Designing a minibinder against a PemK/MazF family toxin

The starting design is a 63-residue helical minibinder that sits with its first and third helices against the target, a type II toxin-antitoxin system PemK/MazF family toxin from Chromatiaceae. All structures and binding verdicts here come from computation, with nothing measured experimentally.

Target sequence: MFTGRPLPPLPPVVTEANWAAGFVHNCRQSLLLFGSNRSIPVPRRPVVEVRADGVRIVVLPCTSKTQSINLEFFELTPERIHWTRADAPRSYAFYRYETVPANALIGKKIGTMTHPARIDLMNWLKERY

Starting design: SKADKSYLELVRKNAIETLEDHGMSPEDAKAAVDSLLEKYSGAPSVDKQVDKVLEEVDNIIKQ

Binder helix 1 runs past the target's Gly54, Phe23, Lys108 and Lys109, while helix 3 meets its Trp19 and Arg51. Every swap is made in the binder, and each design is built on and compared with the incumbent, the best so far.

1. Problem: What follows from Ser6→Phe and Tyr7→Ile in helix 1, with Asp51→Glu in helix 3? Solution: Predicted affinity falls. Ser6 originally hydrogen-bonds to the backbone of target Gly54, while Tyr7 and Asp51 both contact target Trp19. Neither Phe nor Ile can supply the lost hydroxyls, but with no reliable pose, blame cannot be assigned.

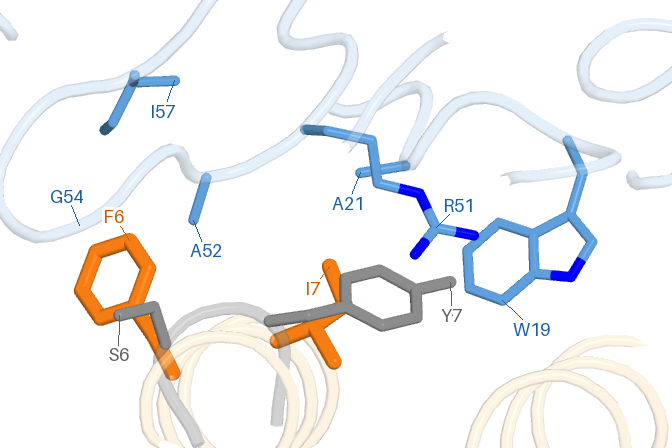
Ser6→Phe and Tyr7→Ile near target Trp19, Arg51 and Gly54, with old side chains gray, new ones orange and target residues blue. Here and below, any dashes link polar atoms that lie close in one sampled model; only those that persist from model to model count as bonds in the text.

2. Problem: How do Val11→Ile, Glu17→Asp and Glu20→Asp, all in helix 1, fare? Solution: The design ranks lower, and its placement is uncertain. Val11 and Glu20 have little or no target contact, but Glu17 rests against target Lys108 and hydrogen-bonds to the backbone of target Lys109. Asp keeps the charge yet may be too short.

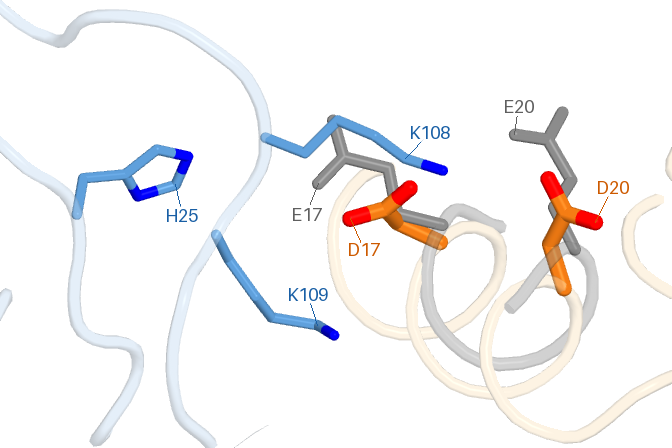
Glu17→Asp and Glu20→Asp with target His25, Lys108 and Lys109.

3. Problem: What do Tyr7→Glu and Glu17→Leu do together? Solution: They are predicted to impair binding severely. No dependable pose emerges. Glu discards the ring that lies against target Ala21 and Arg51, and Leu's side chain cannot hydrogen-bond to target Lys109. Either loss could matter.

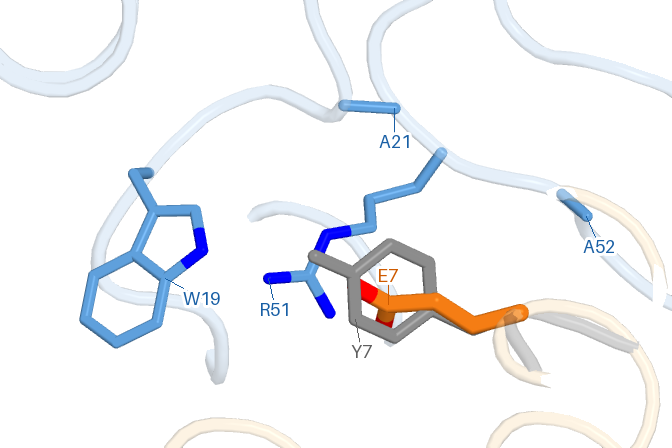
Tyr7→Glu, laid onto the earlier pose, near target Trp19, Ala21 and Arg51.

4. Problem: How does Ser6→Thr with Glu17→Tyr compare? Solution: By the model, it is far less likely to bind. Thr adds a branch beside target Gly54, and Tyr puts a neutral ring where an acid faces two target lysines. Crowding and lost charge are plausible causes, though the pose is unresolved.

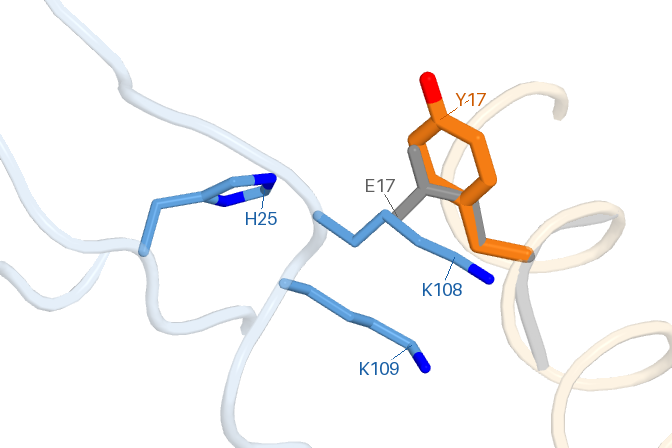
Glu17→Tyr, overlaid on the earlier pose, with target His25, Lys108 and Lys109.

5. Problem: Where do Leu10→Phe in helix 1 and Glu55→Lys and Lys62→Ser in helix 3 lead? Solution: Predicted affinity rises, making this the incumbent. Leu10 touches only target Phe23, whereas Phe also reaches target Glu49, Ala52 and Ile57, perhaps filling that largely hydrophobic patch better. Lys55 newly meets target His115, and Ser62 grazes target His82. Binder Thr18 and Asp58 gain contacts, while Tyr7 loses target Ala21 and Asp21 loses its salt bridge to target Lys108. The three swaps share the credit.

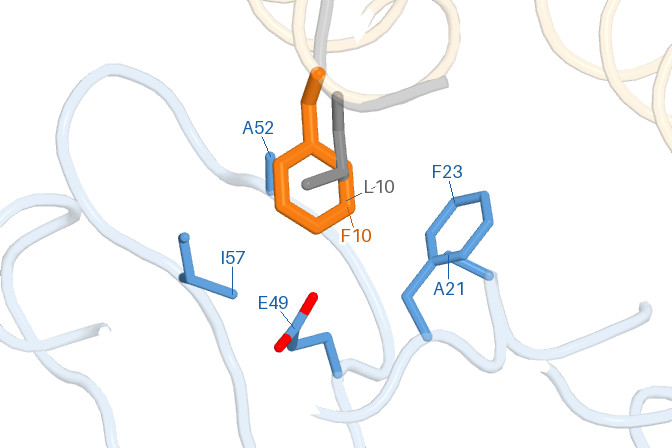
Leu10→Phe among target Phe23, Glu49, Ala52 and Ile57.

6. Problem: What comes of Tyr7→Val with Leu54→Trp and Asp58→Glu in helix 3? Solution: The design ranks much lower and cannot be placed reliably. In the incumbent, Tyr7 leans on target Arg51, Leu54 fits against target Phe23 and Arg118, and Asp58 hydrogen-bonds to the backbone of target His115. A smaller residue at the first site and larger ones at the others may spoil the fit.

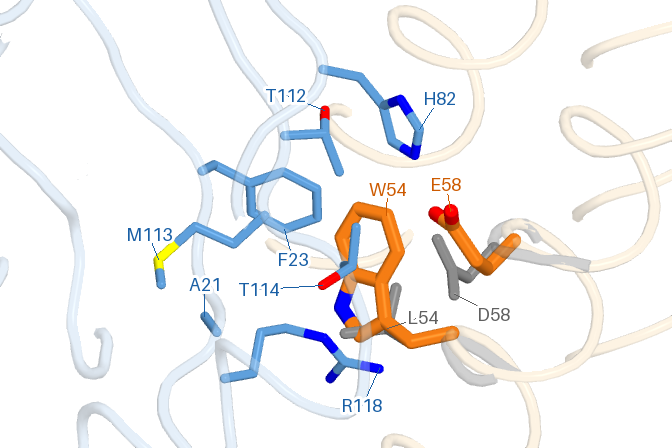
Asp58→Glu and Leu54→Trp, laid onto the earlier pose, near target Phe23, Thr114 and Arg118.

7. Problem: What if Tyr7→Val is paired with Asp21→Asn in helix 1? Solution: Predicted affinity drops steeply. Asp21 touches target Thr84 and forms a salt bridge with target Lys109, which neutral Asn cannot keep. Val also removes the ring beside target Arg51. The uncertain pose leaves their shares unknown.

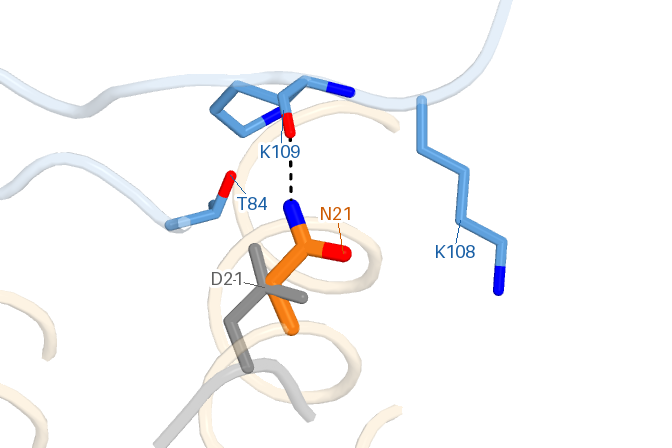
Asp21→Asn with target Thr84, Lys108 and Lys109.

8. Problem: What does Ser62→Ile do alone, near the binder's C-terminus? Solution: It is predicted to destabilize the complex. Ser brushes target His82, but Ile finds no lasting partner, and binder Asp58 stops packing against target His115. The branched side chain may shift this end of helix 3.

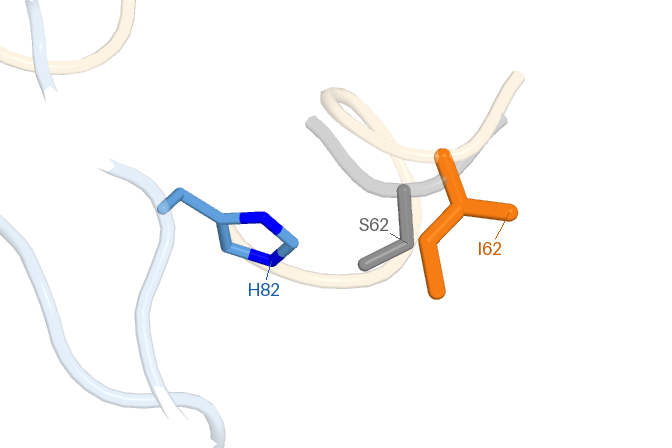
Ser62→Ile and target His82.

9. Problem: How do Asn14→Val in helix 1 and Asp47→Phe and Asp58→Gln in helix 3 rank? Solution: They rank far below the incumbent. No trustworthy pose remains. The swaps alter three polar links: Asn14's hydrogen bond to target His25, Asp47's salt bridge to target Arg51 and Asp58's bond to the backbone of target His115. Val and Phe cannot reproduce the first two.

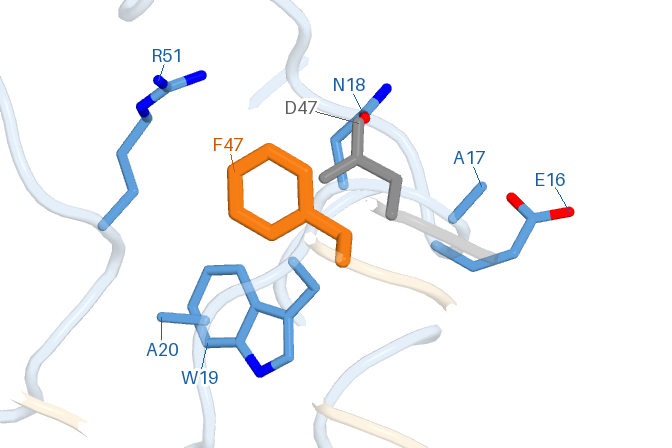
Asp47→Phe near target Ala17, Trp19 and Arg51.

10. Problem: What is the effect of Glu9→Ala in helix 1? Solution: It is predicted to improve binding and is carried forward. Neither residue has a steady target contact, so contacts offer no explanation. Alanine's preference for helices might contribute.

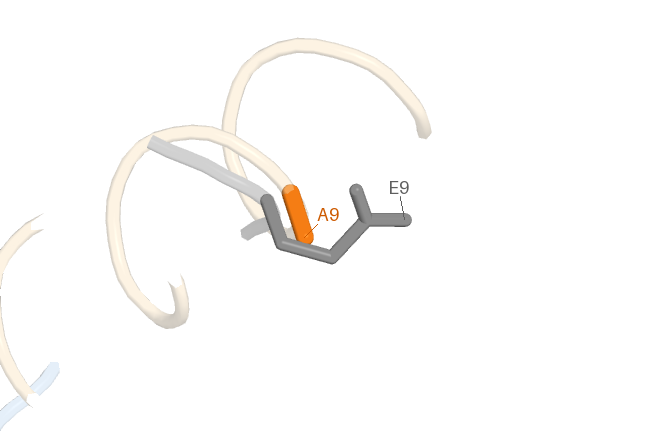
Glu9→Ala, with no target residue close enough to draw.

11. Problem: How do Lys48→Ala and Asn59→Glu in helix 3 fare? Solution: The design ranks higher and becomes the incumbent. Position 48 only skims target Trp19 before and after, and position 59 stays out of contact. Binder Tyr7 gains a contact with target Ala52, but how the pair helps is unclear.

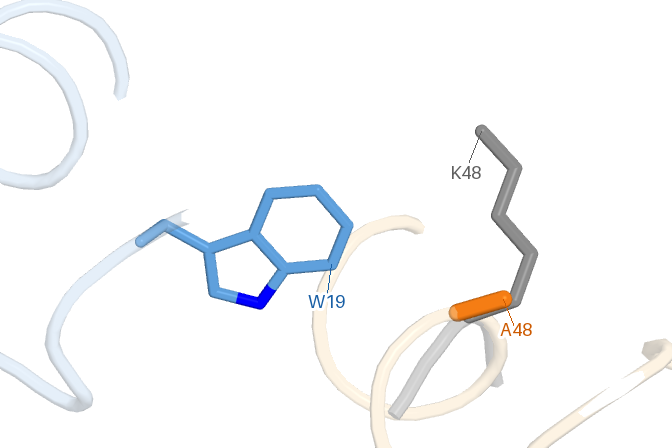
Lys48→Ala beside target Trp19.

12. Problem: What happens with Asn14→Asp and Asp58→Glu? Solution: Binding becomes much less likely, by the model. Asp brings a charge to where Asn14 meets target Phe23 and His25, and Glu lengthens the side chain bonded to the backbone of target His115. Both sites may need a precise match, though no firm pose shows it.

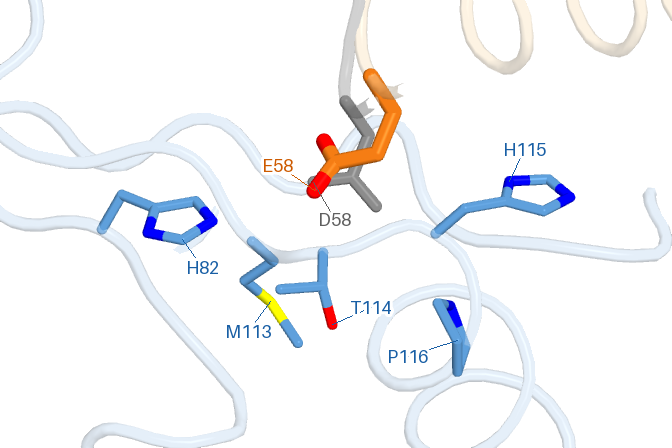
Asp58→Glu near target Thr114, His115 and Pro116.

13. Problem: What do Ala32→Thr in helix 2 and Asp51→Asn in helix 3 bring? Solution: They are predicted to stabilize the complex, and both are kept. Position 32 remains off the interface. Asn51 retains Asp's contact with target Trp19 and adds a hydrogen bond to target Arg118, a plausible source of the gain, although the swap is not tested alone.

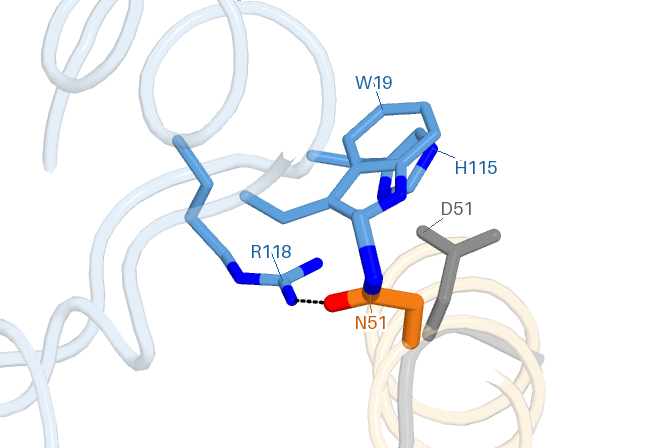
Asp51→Asn with target Trp19, His115 and Arg118.

14. Problem: How does Asp47→Met fare by itself? Solution: Predicted affinity falls sharply. Asp touches target Ala17 and forms a salt bridge with target Arg51. Met lies against target Trp19 and Arg51 but has no charge. Packing apparently cannot replace the ion pair, which also fits the result for Phe in design 9.

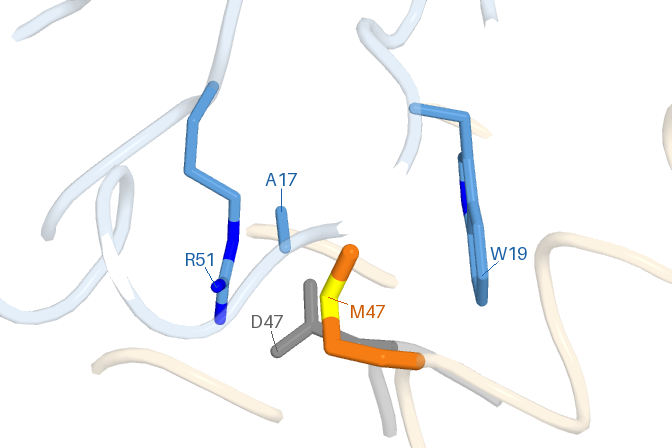
Asp47→Met among target Ala17, Trp19 and Arg51.

15. Problem: What does Asn51→Met do? Solution: The design ranks lower. Met still contacts target Trp19 and reaches target His115, but the hydrogen bond to target Arg118 disappears, as does binder Thr18's bond to target Thr112. A short polar side chain seems to suit this site, consistent with the longer Glu in design 1.

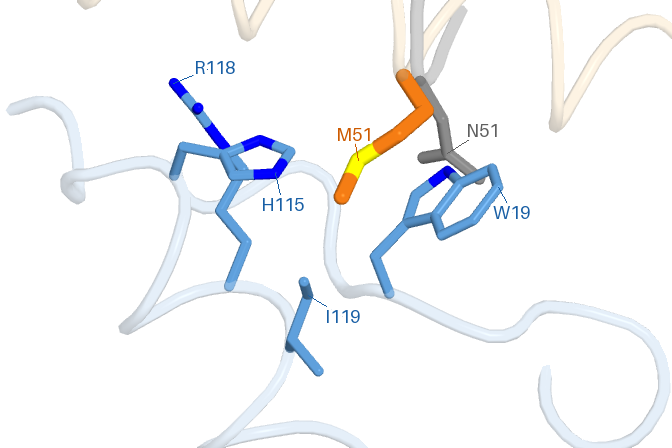
Asn51→Met near target Trp19, His115 and Arg118.

16. Problem: What results from Lys13→Val and Glu17→Trp in helix 1? Solution: The pair is predicted to impair binding greatly. Its placement is unreliable. Lys13 hardly reaches target His25, so suspicion falls on Glu17, whose acid suits target Lys108 and Lys109 as a bulky indole probably does not.

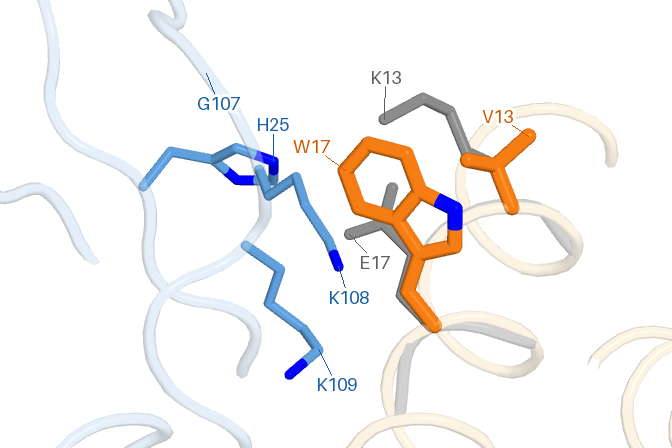
Glu17→Trp and Lys13→Val, set on the earlier pose, with target His25, Lys108 and Lys109.

17. Problem: How do Ser6→Gln and Tyr7→Met compare with the incumbent? Solution: The model finds this design less likely to bind. Gln touches target Gly54 without Ser's backbone hydrogen bond, and Met keeps target Arg51 but loses target Ala52. Binder Asn14 and Thr18 lose hydrogen bonds to target His25 and Thr112, respectively. New contacts with target Trp19 and Lys109 apparently do not compensate.

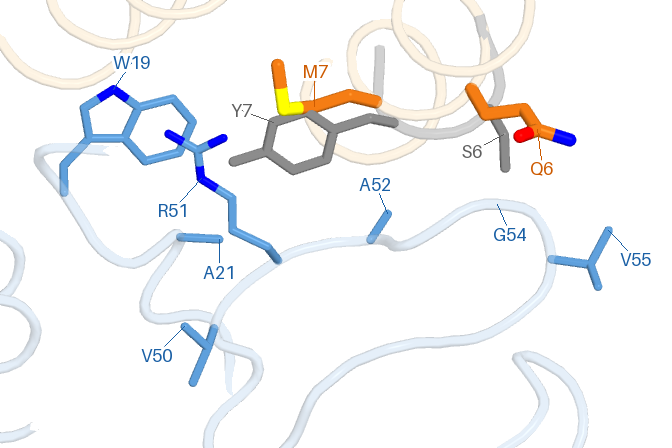
Tyr7→Met and Ser6→Gln near target Arg51, Ala52 and Gly54.

The best overall is design 13, which ranks far above the start and has a confidently predicted interface. It carries Glu9→Ala, Leu10→Phe, Ala32→Thr, Lys48→Ala, Asp51→Asn, Glu55→Lys, Asn59→Glu and Lys62→Ser.

Final design: SKADKSYLAFVRKNAIETLEDHGMSPEDAKATVDSLLEKYSGAPSVDAQVNKVLKEVDEIISQ

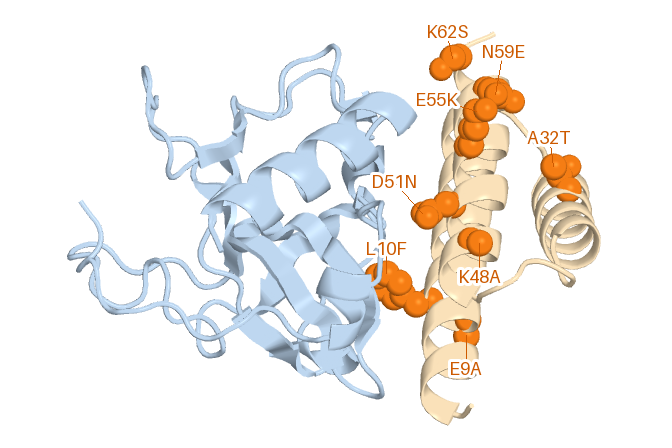
The whole final complex, with the target pale blue, the binder pale orange and side chains that differ from the start as orange spheres.

For this target, the predictions favor a hydrophobic center, with binder Phe10 and Leu54 against target Phe23, surrounded by well-matched polar groups. In helix 1, they favor a small Ser6 at target Gly54, an aromatic Tyr7 on target Arg51 and Ala52, Asn14 at target His25, Thr18 at target Thr112, and acidic Glu17 and Asp21 at the target's lysines. In helix 3, they favor Asp47 paired with target Arg51, Asn51 bonded to target Arg118, and Lys55 and Asp58 at target His115.

Single swaps give the clearest predicted warnings: avoid Met at binder positions 47 and 51, and Ile at 62. Every design that replaces binder Ser6, Tyr7, Asn14, Glu17, Asp21, Leu54 or Asp58 also ranks lower, even with similar residues, but those swaps always come in groups, so the case for each is less certain.